The starting design was an 81-residue helical minibinder, modelled against the ferric uptake regulation protein of Celerinatantimonas, with its third helix lying across a mostly helical patch of the target.

Target sequence: MQQPLAYLVQSAERYCEQNRQRLTPNRRDVLAILVDSHMPMSAYDILDAMRSKQPSVKPPTIYRALKFLQDAKLVHSIESTNQFLVCSHLEHPHQPQLLVCQVCGRVEEIPLSEHMQAHLNESAKEHGFHLIHHAIELHGICQNCQ

Starting design: LKELIKRILEEIEPMTLAELEARKAEFIEEVRKQMLKDVAAAGPGNKERQWELKEEYQQFKDDVDGWRAWKKEEERRRANQ

Computed backbone of the complex, before any changes:
């Protein structure tokens, strides 16, 4: 479920107040681009979209905004595809499952239940691991591509 | 510190991923050494300046990682053409 831009901006502003930061124009613009796309975007796609307003924008500008948005729990990084997606679930927990279609690239965010989270943590602990990760990425084939 | 960082980031922009990976540690250490010199010059009583210098160094490391990620994406796109 996609949250409207105004709600996400309000969340970002609360994060800024709590952390003595600013919702700069660049940070707001990257968030808006991601909301408008409704699909995951690479940094290349985001940079291309920003150049309509800032023709000389450089990659570090994009990655700085993305880091801020990830820290604010507004954006997921999809490690397997090098893409970024607006969070659909702003409530706790912010550690979802991401279903990535290997055919069309569609990504679905689904919650990771407390039961499943506890099971994964316990299984890892039995093997001497403490899990430190942000999201679980599961690759498959979506209904439209089956 | 700012001038050194600016020069290095401009040098990184035209590099290939392989060139950046080969020199990344050298760049980070060069900036780290300058940051520590500037922190020492600011003195123990100027904590705000010390904090600013450390933040500039952290932002530099993030910008290097951003260029690295960008160059990886460029290589991936070129390979798919």
């Amino acid at each position: 479920m996609q949250q409207p831009l105004a709600y996400l901006v309000q969340s970002a502003e609360r994060y800024c107040e709590q952390n003595r930061q600013r919702l700069t124009p660049n940070r707001r613009d990257v968030l808006a681009i991601l909301v408008d796309s409704h699909m995951p975007m690479s940094a290349y796609d985001i940079l291309d979209a920003m150049r309509s307003k800032q023709p000389s924008v450089k990659p570090p500008t994009i990655y700085r905004a993305l880091k801020f948005l990830q820290d604010a729990k507004l954006v997921h990084s999809i490690e397997s595809t090098n893409q970024f997606l607006v969070c659909s679930h702003l409530e706790h927990p912010h550690q979802p499952q991401l279903l990535v279609c290997q055919v069309c690239g569609r990504v679905e965010e689904i919650p990771l239940s407390e039961h499943m989270q506890a099971h994964l943590n316990e299984s890892a602990k039995e093997h001497g691991f403490h899990l430190i990760h942000h999201a679980i990425e599961l690759h498959g084939i979506c209904q439209n591509c089956q | 510190l700012k001038e050194l960082i600016k020069r290095i980031l401009e040098e990184i922009e035209p590099m290939t991923l392989a060139e950046l990976e080969a020199r990344k540690a050298e760049f980070i250490e060069e900036v780290r050494k300058q940051m520590l010199k500037d922190v020492a010059a600011a003195g123990p009583g100027n904590k705000e300046r010390q904090w600013e210098l450390k933040e500039e160094y952290q932002q530099f490391k993030d910008d290097v990682d951003g260029w690295r990620a960008w160059k990886k994406e460029e290589e991936r796109r070129r390979a798919n053409q």

Binder W70 sat among target A43, Y44, L47, P59 and Y63, and binder W67 covered target P59 and P60. Along the same helix, A69 touched target Y63, E73 and R77 lay against target Y44, and Q59 met target R64. Binder D63 rested on target P60 and formed a salt bridge with R64, while E13, on helix 1, formed another with target K58.

These structures and all the outcomes below were computed, not measured. Each mutant was built from, and compared with, the best design up to that point, called the incumbent.

Mutant 1, E13→I with W67→Y, was predicted to be strongly deleterious. No reliable pose emerged, so only the old contacts offered clues. Isoleucine could not keep the salt bridge to target K58, and tyrosine offered a smaller ring to target P59 and P60. Prolines stack well against aromatic faces, so either loss may have mattered.

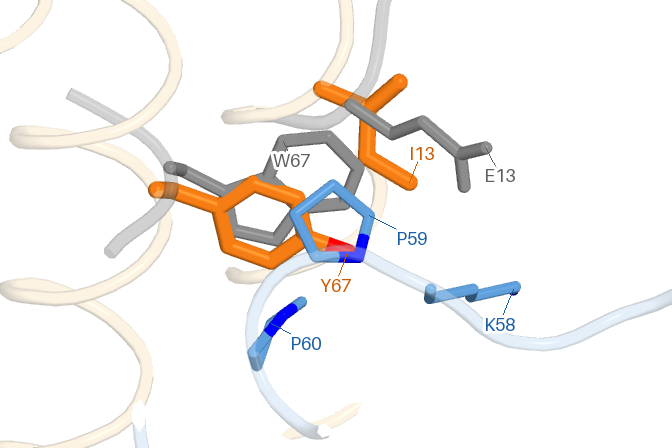
W67→Y and E13→I with target K58, P59 and P60, showing old side chains in gray, new ones in orange and target residues in blue. In every panel, a dashed line is a polar contact in that particular model; only those that persist from model to model count as bonds in the text.

Mutant 2 combined P14→G, E21→K, Y57→F and Q59→E and was predicted to be neutral, leaving the starting design in place. The first three positions, in a loop, helix 2 and helix 3 respectively, had no stable contact with the target before or after. Binder E59 kept the packing against target R64 and added a salt bridge, without a net gain for the set.

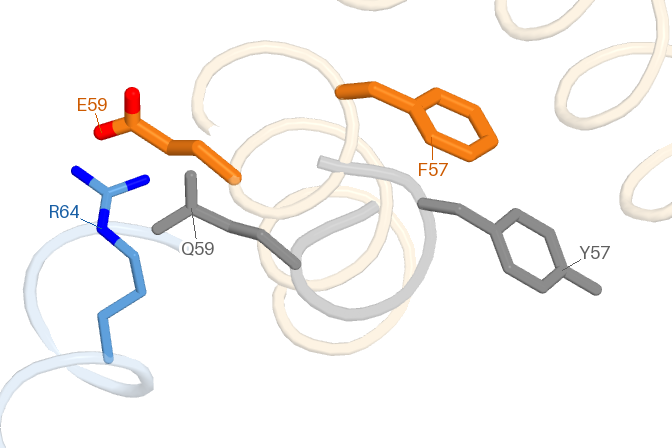
Q59→E and Y57→F with target R64.

Mutant 3, D63→T with E74→M, was superior by the score and became the incumbent. Threonine stayed on target P60 but gave up the salt bridge to R64, and binder W70 lost touch with target A43. Further along helix 3, M74 packed against target Y44, where the glutamate had made no lasting contact. A flexible, nonpolar side chain suits an aromatic ring, which may explain the gain, although neither substitution was tested alone.

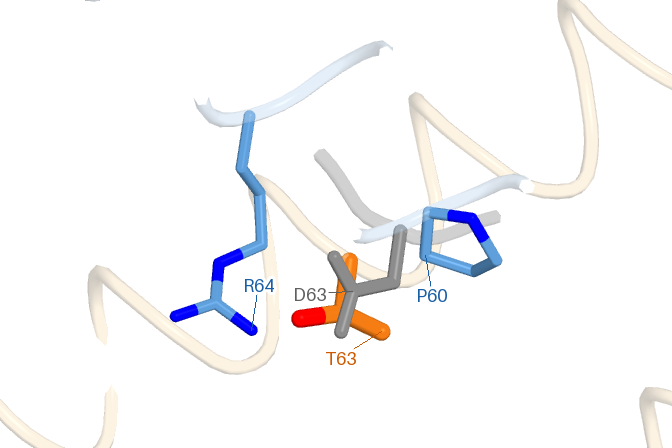
D63→T with target P60 and R64.

Mutant 4 carried E13→L, Q59→F, D62→T and W70→R, a set expected to hurt badly. The complex could not be modelled with confidence. Arginine put a charge where the tryptophan had filled the largely nonpolar site formed by target Y44, L47, P59 and Y63. The mutant also removed the acid paired with target K58 and another, binder D62, that lay against target R64 and K67. Binder Q59 had only grazed R64.

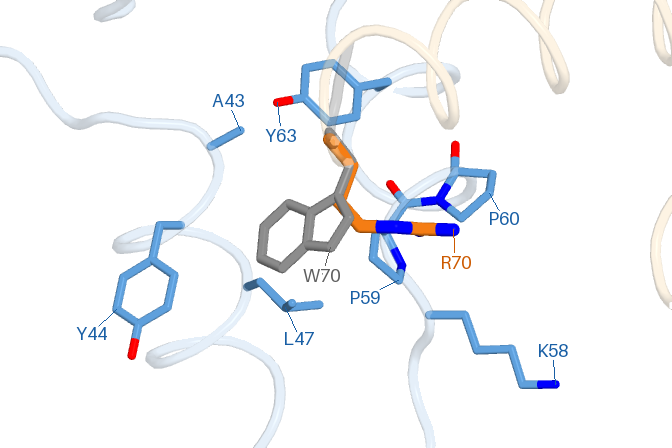
W70→R, overlaid on the earlier design's pose, with target A43, Y44, L47, K58, P59, P60 and Y63.

With E13→S and E73→A, mutant 5 was far inferior by the score. It too lacked a dependable pose. In the incumbent, E13 paired with target K58 and E73 hydrogen-bonded to target N82. Serine is short and uncharged, and alanine has no polar side-chain group. Since both tryptophans remained, the result suggested that aromatic packing needed support from at least one of these glutamates.

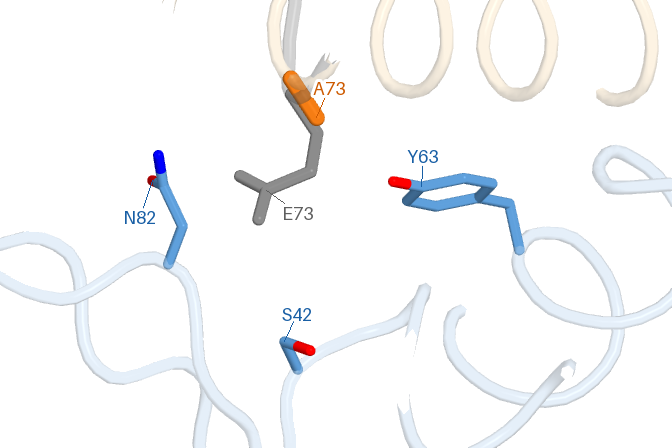
E73→A, overlaid on the earlier design's pose, with target S42, Y63 and N82.

Mutant 6, I5→A with E30→I, was predicted to be beneficial, and both substitutions were carried forward. Neither position, on helices 1 and 2 respectively, held a steady contact with the target in either design. The contacts therefore did not explain the gain, which may have come from the binder's own fold.

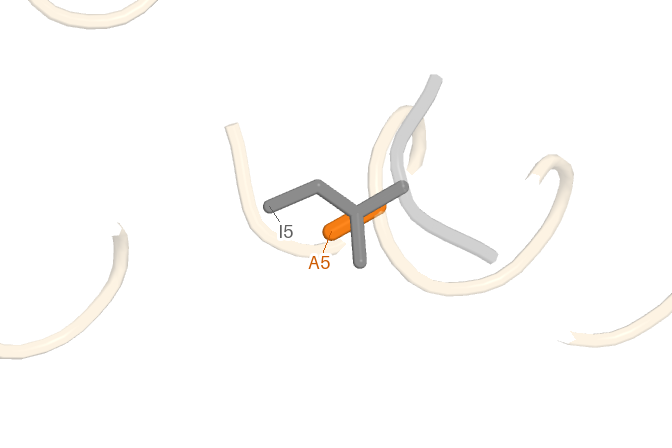
I5→A, with no target residue near enough to be drawn.

Mutant 7 brought together L9→N, A25→P, E55→Q and Q59→E; it was expected to help and took over as the incumbent. Positions 9, 25 and 55, one on each helix, stayed clear of the target. Binder E59 only brushed target R64, as the glutamine had, and a salt bridge between binder E48 and target R20 disappeared. Nothing in these contacts accounted for the improvement, and Q59→E had also appeared in the neutral mutant 2.

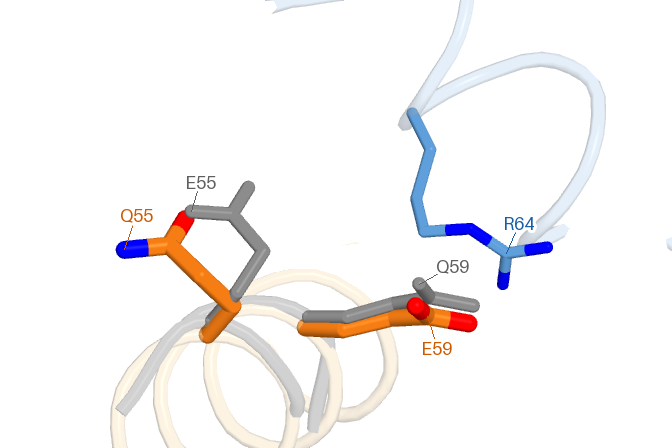
Q59→E and E55→Q with target R64.

In mutant 8, D62→H, A69→F, E73→L and M74→W together were predicted to be highly deleterious. The new side chains all touched the target: H62 on R64 and K67, F69 on Y63 and now A43, and L73 and W74 on Y44. However, the hydrogen bond to target N82 was gone. Binder W70 also came off target Y63, E13 lost its packing on target K58, and R77 lost its hydrogen bond to target S42.

The added bulk on helix 3 may have shifted the fit. New salt bridges from binder E48 and E59 to target R20 and R64 did not compensate, nor did binder D65 reaching target Y63.

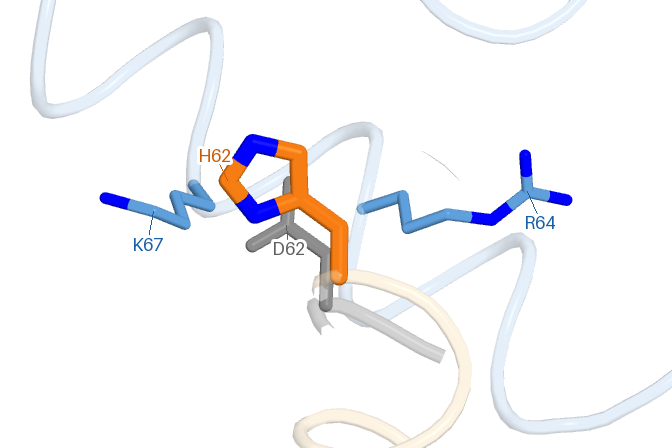
D62→H with target R64 and K67.

Mutant 9, with T63→Y, W67→F, W70→M and R77→L, fell far below the incumbent by the score. No trustworthy pose was found. Both tryptophans had given way to smaller side chains, probably covering less of the target's prolines and tyrosines. A large ring replaced T63, which in the incumbent touched target P60 and hydrogen-bonded to R64, and leucine could not reproduce the hydrogen bond from R77 to target S42.

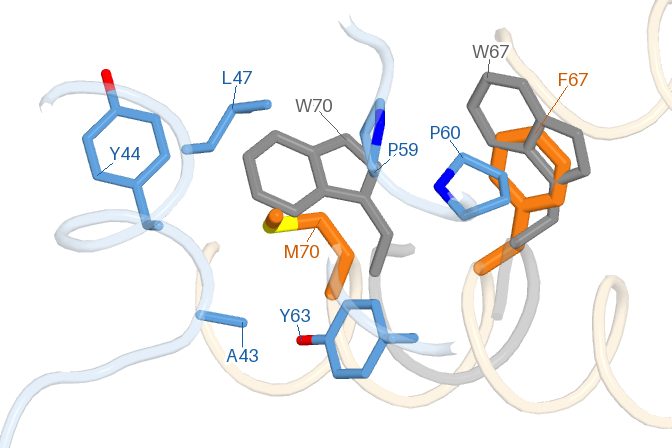
W70→M and W67→F with target A43, Y44, L47, P59, P60 and Y63.

Mutant 10, E59→Q with E73→D, was expected to hurt. The restored glutamine packed against target R64, while D73 made only glancing contact with target Y63 and N82 in place of the hydrogen bond to N82. Aspartate has the same charge as glutamate but is one carbon shorter, so it may have made that bond harder to form. The reversion at position 59 could also have contributed.

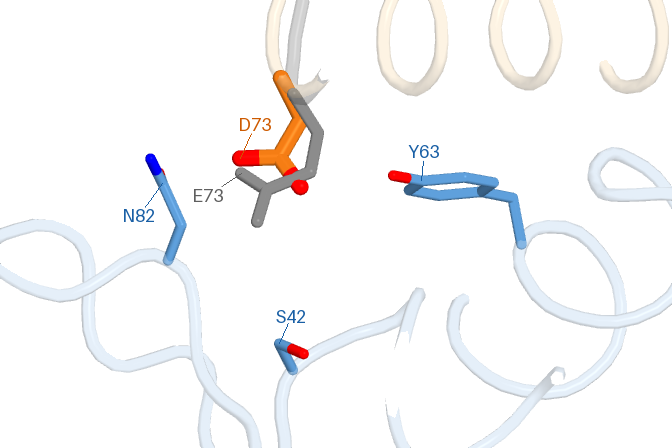
E73→D with target S42, Y63 and N82.

For mutant 11, which combined W67→F, W70→Y, E73→S and R76→L, the prediction was strongly deleterious. Its placement on the target was uncertain. Positions 67 and 70 remained aromatic, but single rings offer less surface than tryptophan. Serine was probably too short to reach target N82, and binder R76 had only skimmed target T81 and N82. Keeping aromatic character was not enough in this combination.

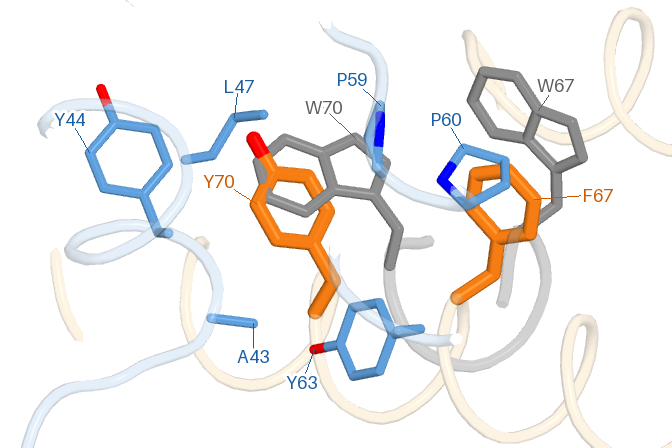
W70→Y and W67→F with target A43, Y44, L47, P59, P60 and Y63.

Mutant 12 introduced E13→Q, D62→G, A69→R and R77→E and was markedly inferior by the score. Binder Q13 hydrogen-bonded to target K58 but lacked the charge for a salt bridge. Glycine, a poor helix former, lost target K67 and scarcely met R64. Binder E77 left target S42 and Y44, and M74 also came off Y44. Although R69 still touched target Y63 and E59 gained a salt bridge to target R64, the losses at both ends of the site apparently counted for more.

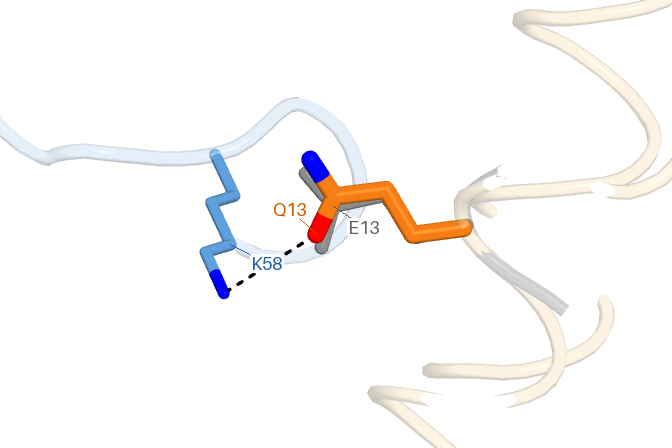
E13→Q with target K58.

The pair in mutant 13, E59→P and A69→I, was expected to hurt severely. The contacts changed little: the new proline grazed target R64 and the isoleucine lay on target Y63, like their predecessors. Binder W70 regained target A43, while R77 lost its hydrogen bond to target S42. Proline interrupts a helix's backbone hydrogen bonds and β-branched isoleucine favors helices less than alanine, so distortion of helix 3 was a plausible cause.

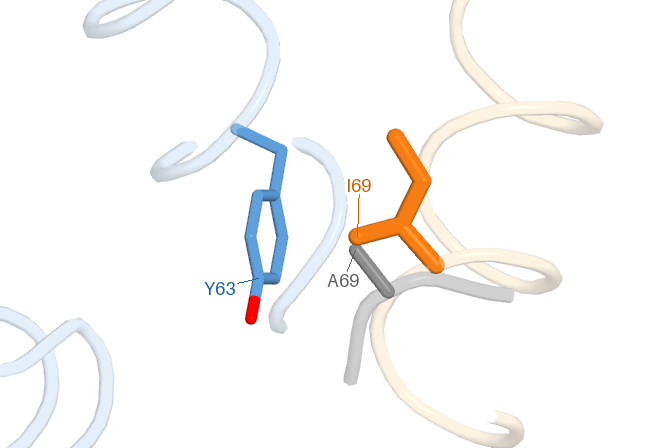
A69→I with target Y63.

Mutant 14, R76→H with R77→Y, was predicted to be deleterious. Neither ring, near the end of helix 3, kept a stable contact with the target. Binder R76 had been only lightly engaged with target T81 and N82, whereas R77 had hydrogen-bonded to target S42 and packed on Y44. The latter seemed the greater loss, since arginine can lay its long chain on a ring while its tip donates a hydrogen bond.

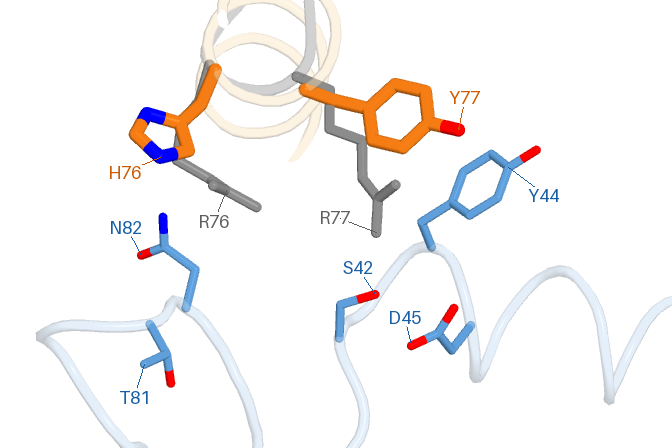
R77→Y and R76→H with target S42, Y44, D45, T81 and N82.

Mutant 15, made up of W51→L, A69→L, E73→D and R76→L, was much inferior by the score. Binder W51, early in helix 3, had packed against target R20, and leucine did not. Binder L76 made no steady contact, D62 lost target K67, and L69 stayed on target Y63. Here D73 hydrogen-bonded to both target Y63 and N82, so aspartate could reach, but those bonds did not rescue the combination.

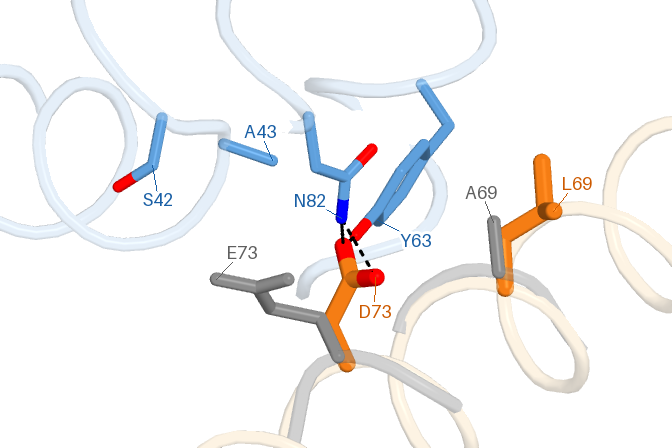
E73→D and A69→L with target S42, A43, Y63 and N82.

In mutant 16, E13→L and W51→L were predicted to be very deleterious. Binder L13 had no lasting contact in place of the salt bridge to target K58, and L51 made only faint contact with target R20. Both positions had faced basic side chains, which favor an acid or an aromatic face over leucine. Binder E59 gained a salt bridge to target R64, again without making up the difference.

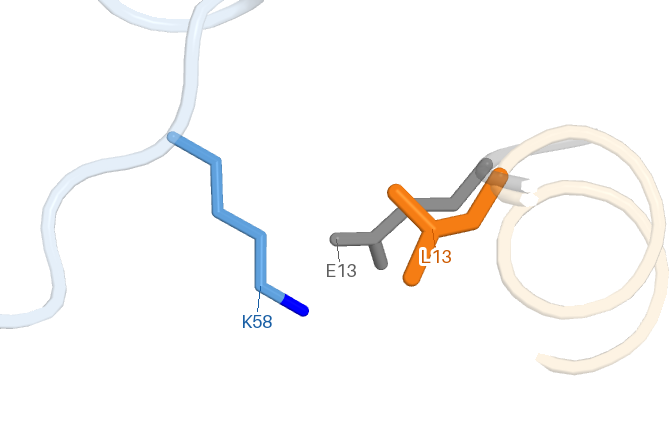
E13→L with target K58.

The best design overall was mutant 7, far superior to the start by the score and with a confidently predicted interface. It carried I5→A, L9→N, A25→P, E30→I, E55→Q, Q59→E, D63→T and E74→M.

Final design: LKELAKRINEEIEPMTLAELEARKPEFIEIVRKQMLKDVAAAGPGNKERQWELKQEYQEFKDTVDGWRAWKKEMERRRANQ

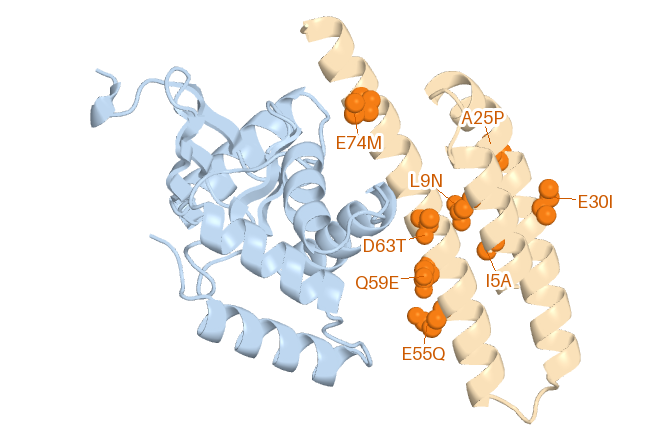
The whole final complex, with the target in pale blue, the binder in pale orange and side chains that differ from the start as orange spheres.

For this target, the predictions favored broad aromatic side chains at the center: binder W67 over target P59 and P60, and W70 among target Y44, L47, P59 and Y63. Beside them, they favored a small A69 against target Y63, T63 against target P60 and R64, and nonpolar M74 on target Y44. Around the rim, the preferred binder residues were E13 for target K58, W51 for R20, D62 for R64 and K67, E73 for N82, and R77 for S42 and Y44. Because substitutions always came in groups, each individual preference remained an inference.

The changes to avoid, by the same predictions, were replacing the tryptophans, removing the charge at position 13, enlarging A69, swapping out E73 or R77, and putting proline or glycine into the middle of helix 3. Extra contacts, including a salt bridge from binder E59 to target R64, did not by themselves signal stronger predicted binding.